Mutating a minibinder against a DUF952 protein

The starting design is an 85-residue minibinder that rests its third helix, its second strand and several loops against a DUF952 domain-containing protein from Acidimicrobiales. All structures and binding effects described here are computed predictions, not measurements.

Target sequence: MALDELRPDALYHLASSAEWAEHQAAGEIAPPSLGLEGFVHCSYGRQVAGTVEKHFAGATDLLVLELDPSALGDVALVEEDSYGSGQAFPHAYGPIPVAAVVASVRVR

Starting binder sequence: RRLRELGSFDLDELEEFAEELARHRPDARLRLEVERRPEGRRRRRRRVREVEMTAAELASQLRSADPYLREYRYRITEIIYEEER

Predicted structure:
Amino acid sequence: MALDELRPDALYHLASSAEWAEHQAAGEIAPPSLGLEGFVHCSYGRQVAGTVEKHFAGATDLLVLELDPSALGDVALVEEDSYGSGQAFPHAYGPIPVAAVVASVRVR
Amino acid sequence: RRLRELGSFDLDELEEFAEELARHRPDARLRLEVERRPEGRRRRRRRVREVEMTAAELASQLRSADPYLREYRYRITEIIYEEER
């Protein structure tokens, strides 16, 4: 799967297939970053390639989960530069309902 | 009951500590400061967030292999034990 086929302004969350299965069983995406950082990391389509290179370079099992921002309910989506990279990323301040996932695409 | 205050941990060190503590004292509560790693030679303002959870909760969360958490260092500022355990 080519990462440049992602819609550049669409909202995505990256997860392994095992993580995605756990999210589906729980009904929500609530990875450890939610508890430890206070938010769930997301990326716009134009950012996904960089995110994969920086954080998932060794991953052999990786899905891109497309999110419907209108289905986030009360979860705030805030653009922040938490790493000081000079680029802001969308952060979801709460668990993302699995119902907000409109597509899953394997990219590794 | 403050047991000890340590220097900062990376994610792998924190996971090992949490796993060992959870094995013996799963209900011990830890207070953590989440700090940004220093970048290069320049000092940057660190984002400091304080969280509290049990050793069992922390060990469970760290097993999920969340790569974003590698961007931070972690200071354990307090460990609180229950004597009944």

On the binder's third helix, P67 and Y68 lie against target H55 and F56, with Y68 also reaching H41 and T51. Binder L69 covers a helical stretch of the target at P32, S33, L36 and E37. The second strand meets that same stretch through binder R49 and M53. From the binder's loops, D66 hydrogen-bonds to the backbone of target S33, Y72 to target E37, and R36 to the backbone of target S82 and Y83.

The first variant is E71S, on the third helix, where the glutamate leans against target H55 and Y83. Swap in E71S and the binder is predicted to bind much like the starting design. Serine keeps Y83 but no longer reaches H55. Binder R36 loses its hydrogen bonds to the target backbone, while binder E39 gains a backbone hydrogen bond with Y83, so the changes may cancel. The mutation is not kept.

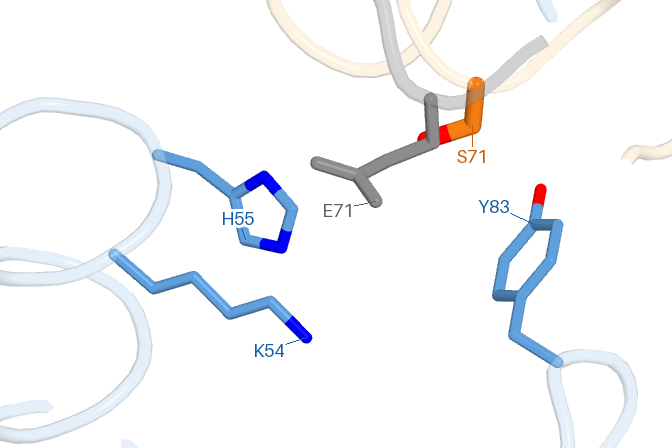
E71S beside target K54, H55 and Y83, with the old side chain gray, the new one orange and target residues blue. The close-ups each come from a single predicted structure, whose polar contacts are dashed; a bond that most other predictions lack is treated as absent in the text.

Y68R replaces the third-helix tyrosine that nestles among target H41, T51, H55 and F56 and hydrogen-bonds through its backbone to Y83. Should the binder carry Y68R, its predicted affinity falls. The variant cannot be placed reliably on the target, so its contacts are unknown. A flexible, charged side chain is probably a poor substitute for a ring in these largely aromatic surroundings. Y68 stays.

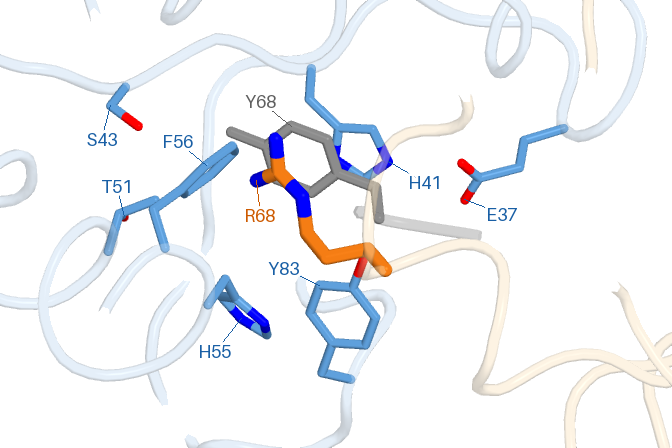
Y68R with target residues including H41, T51, H55 and F56.

S64Y puts a large aromatic residue in a binder loop, where serine touches target P32. For modelled binding, the mutation is of little consequence. The tyrosine lies against target A18, E19 and E22 instead and hydrogen-bonds to E22, while binder Y72 parts from target Y83. New contacts need not be a net gain when they replace old ones, and the starting design remains the best so far.

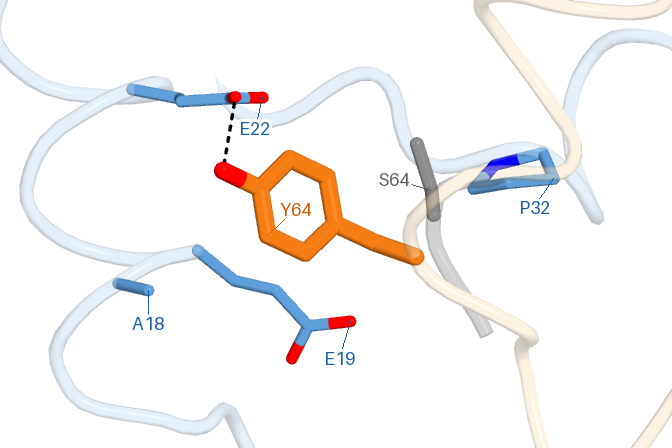
S64Y with target A18, E19, E22 and P32.

R49I changes a second-strand arginine that rests against target E37. Predicted affinity following this mutation is about maintained. Isoleucine still touches E37, but the binder shifts: its V34 meets target L36 and its R36 forms a salt bridge with E37, while the third helix gives up some packing. The rearrangement may compensate for the missing arginine. R49 is retained.

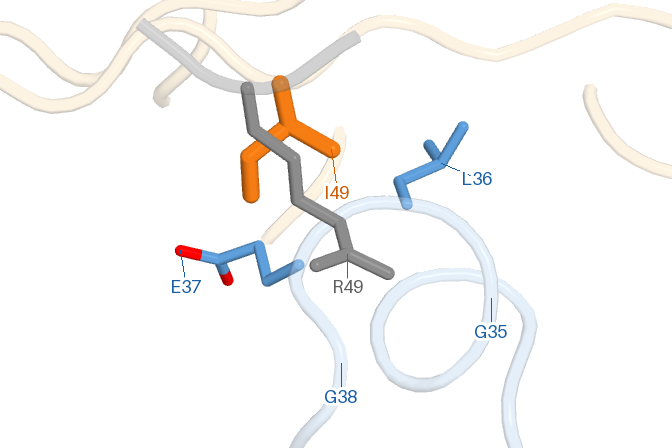
R49I with target G35, L36, E37 and G38.

V34L lengthens a first-strand side chain that only grazes target L36. With this mutation, the binder is expected to bind far more strongly. Leucine merely brushes target L36 and E37, and binder R36 and Y72 each lose an interaction with target Y83. Its longer reach may suit the edge of the interface, but the contacts do not explain so large a gain. The V34L variant becomes the best design so far.

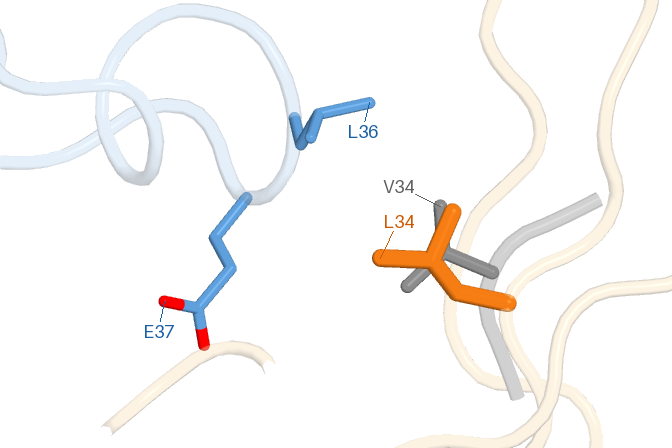
V34L with target L36 and E37.

In this design, Q61 on the binder's second helix lies against target P32, and Q61I replaces it with a branched hydrocarbon side chain. The computed effect on binding is strongly unfavorable. Isoleucine finds no lasting contact, binder M53 and S64 lose their packing, and binder R49 loses a hydrogen bond to the backbone of target L36. Polar contacts appear elsewhere, but seemingly cannot make up for a looser fit around target P32 and L36. The mutation is dropped.

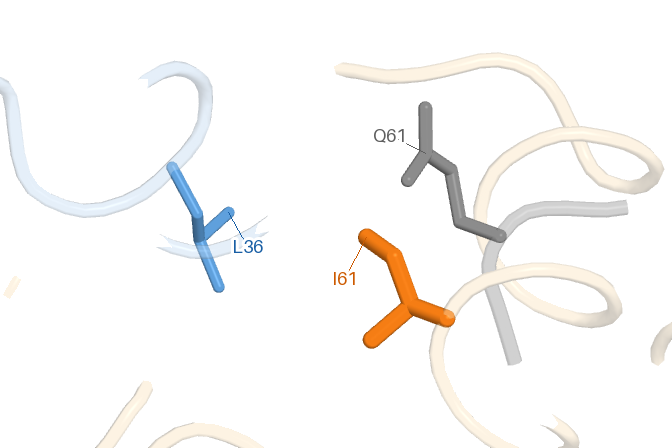
Q61I near target L36, with the old binder laid onto the new pose.

Y68G removes the binder side chain that sits against target H41, H55 and F56. Swap in glycine and the design ends up a far weaker predicted binder than the best so far. No dependable bound arrangement emerges. Glycine offers no ring to pack and also tends to destabilize helices, and either could contribute. The tyrosine is kept.

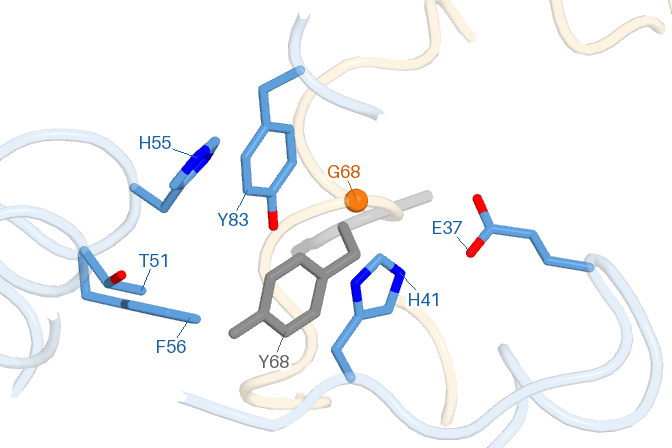
Y68G with target residues including H41, H55, F56 and Y83.

E39R reverses the charge of a binder loop residue that forms a salt bridge with target K54 and touches Y83. Should the binder carry E39R, its modelled affinity holds roughly steady. The arginine puts a positive charge near K54, which would ordinarily be unfavorable. Perhaps the loop is mobile and water screens the charges, leaving the original salt bridge worth little. E39 stays.

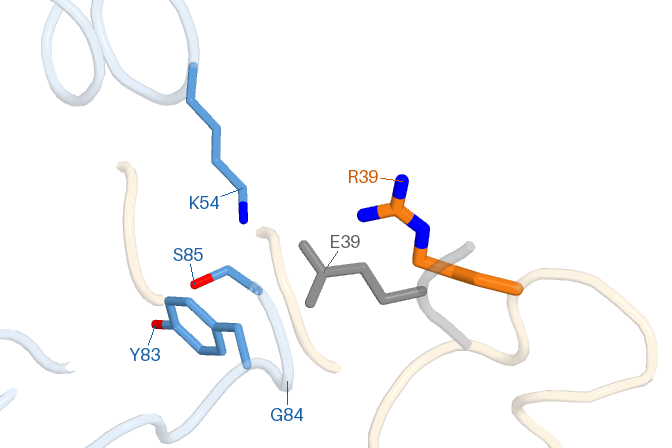
E39R with target K54, Y83, G84 and S85.

Q61D puts a shorter, acidic residue in place of the second-helix glutamine that meets target P32. For predicted binding, this is very harmful. Aspartate still touches P32 and binder D66 gains contact with target S33, but binder M53 leaves target L36 and binder L69 leaves target E37. As with isoleucine, packing is lost elsewhere, suggesting that glutamine helps seat the surrounding interface. The variant is set aside.

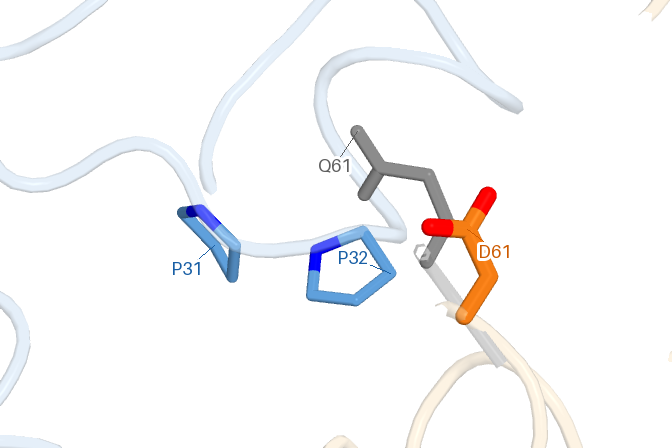
Q61D with target P31 and P32.

M53Y exchanges the second-strand methionine resting on target L36 for tyrosine. Computed affinity, with the best design so far as reference, increases. Tyrosine preserves the packing and adds a hydrogen bond to the L36 backbone, while binder R49 gains one to the backbone of target G35. A ring bearing a hydroxyl seems to suit a spot that offers both a nonpolar side chain and accessible backbone. M53Y is carried forward alongside V34L.

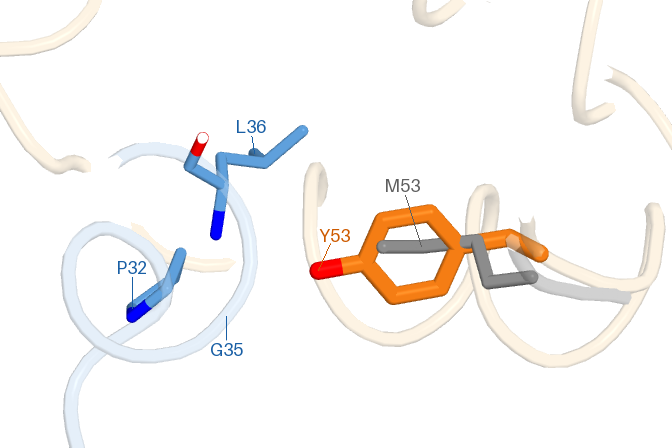
M53Y with target P32, G35 and L36.

A56G removes a methyl group from the binder's second helix, where alanine has no consistent contact with the target. Mutated this way, the binder is expected to bind about as strongly as before. Glycine makes no lasting contact either, so the position probably contributes little to the interface. The mutation is not adopted.

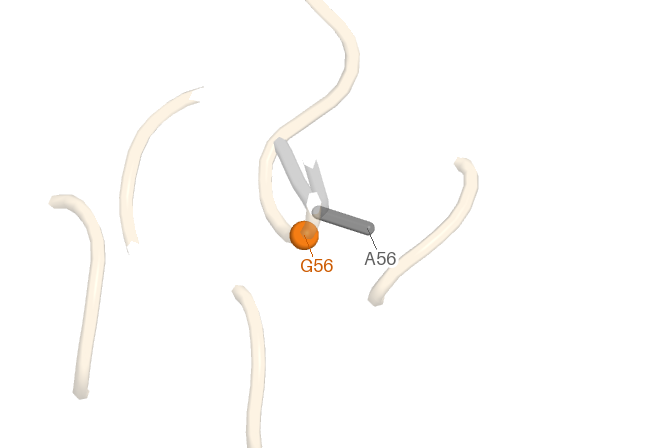
A56G, with no target residue close enough to be drawn.

L32V shortens a first-strand leucine that just brushes target L36. Its predicted effect on binding is negligible. Valine has no regular contact with the target, which suggests that the original light touch added little. The V34L/M53Y design remains the best so far.

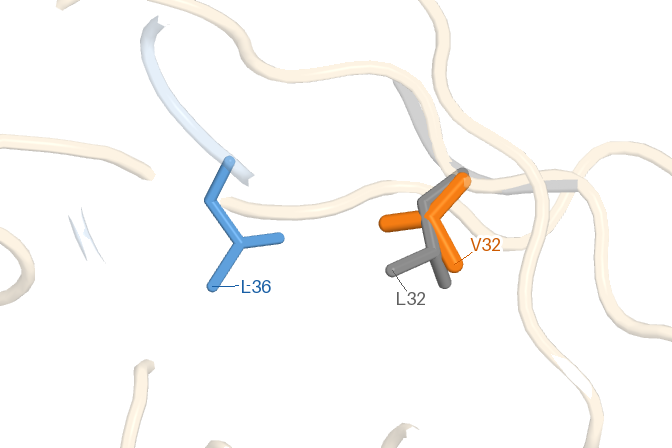
L32V with target L36.

Q61I is now made in the V34L/M53Y design, where the glutamine still rests against target P32. Swap it in and the binder ends up weaker in the prediction. This time isoleucine does touch P32, and binder Y53 gains a hydrogen bond to the backbone of target G35, so the contacts do not account for the loss. Isoleucine and aspartate both branch closer to the backbone than glutamine, and may fit this helical site less well. Q61 stays.

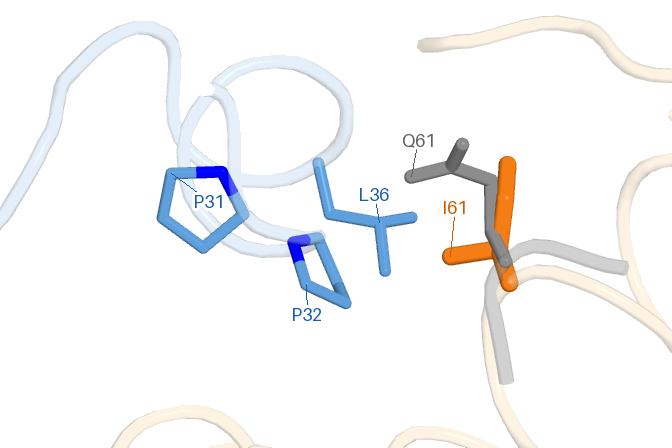
Q61I with target P31, P32 and L36.

R49I also returns, in a design where the arginine hydrogen-bonds to the backbone of target G35 and L36 besides lying against E37. Should this binder carry R49I, its predicted affinity falls sharply. Isoleucine touches L36, but its side chain cannot form hydrogen bonds. Binder Y53 loses its hold on L36 and binder P67 leaves target H55, and new contacts elsewhere do not appear to compensate. The same mutation was neutral in the starting design, so R49 has probably become important as part of a network with Y53. It is retained.

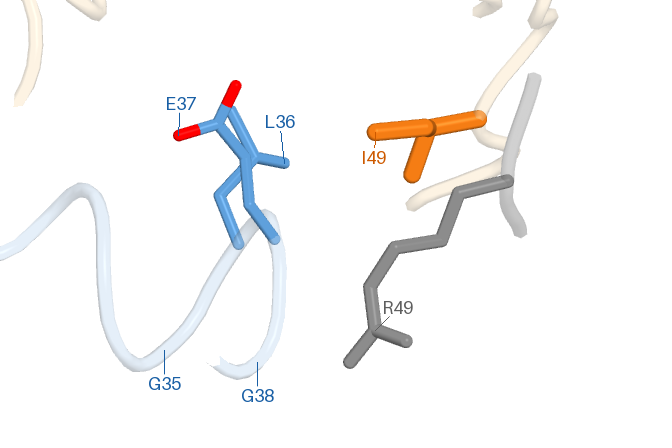
R49I with target G35, L36, E37 and G38.

Y68R is next made in the same V34L/M53Y design, whose tyrosine contacts target H41, T51, H55 and F56 and bonds through its backbone to Y83. For modelled binding, the mutation is severely harmful. Arginine lies against H41, H55 and Y83 but misses T51 and F56. The backbone hydrogen bond is gone, and binder E71 parts from target H55. Together with the glycine variant, this suggests that the site needs the broad ring of tyrosine, which is kept.

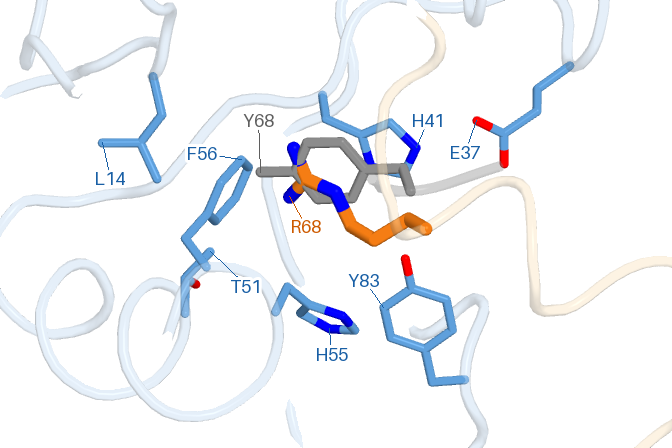
Y68R with target residues including H41, T51, H55, F56 and Y83.

A65P alters the binder loop leading into the third helix, where alanine skims target E19. Predicted affinity increases relative to the best design so far. Proline only grazes target P32, but neighboring binder D66 now settles against target S33. Because proline restricts the backbone, it may hold the loop in a shape suited to binding. The mutation is kept.

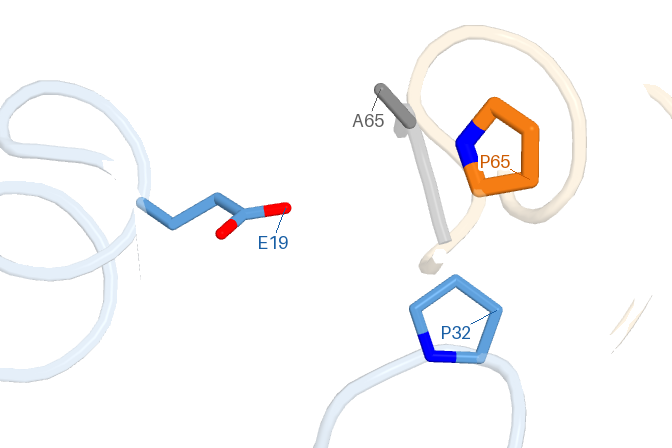
A65P with target E19 and P32.

The best design overall is V34L/M53Y/A65P. It is predicted to bind far more strongly than the starting design, and its interface is modelled with confidence.

Final binder sequence: RRLRELGSFDLDELEEFAEELARHRPDARLRLELERRPEGRRRRRRRVREVEYTAAELASQLRSPDPYLREYRYRITEIIYEEER

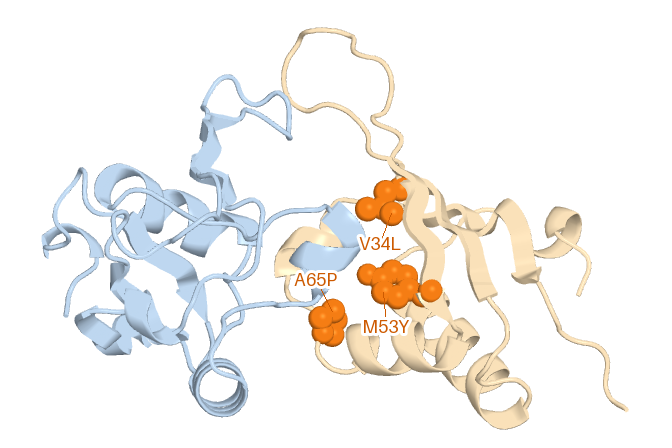
The whole final complex, with the target pale blue, the binder pale orange and the side chains changed by V34L/M53Y/A65P as orange spheres.

The predictions favor a binder that holds two parts of this target. The patch formed by target H41, T51, H55 and F56 prefers tyrosine at binder position 68, flanked by P67. The target stretch from P32 to E37 prefers nonpolar packing combined with hydrogen bonds to its backbone. On the binder, that means leucine at 34, a long hydrogen-bond donor such as arginine at 49, tyrosine at 53 and glutamine at 61, with proline at 65 probably steadying the loop. Binder D66, L69 and Y72 also engage this stretch, and R36 holds the target loop at S82 and Y83, although no variant tests these residues or P67.

The predictions disfavor arginine or glycine at binder position 68, isoleucine or aspartate at 61, and isoleucine at 49 once the arginine there bonds to the target backbone. The mutations tried at binder positions 32, 39, 56, 64 and 71 make little predicted difference, but as position 49 shows, such tolerance is worth checking again whenever the surrounding design changes.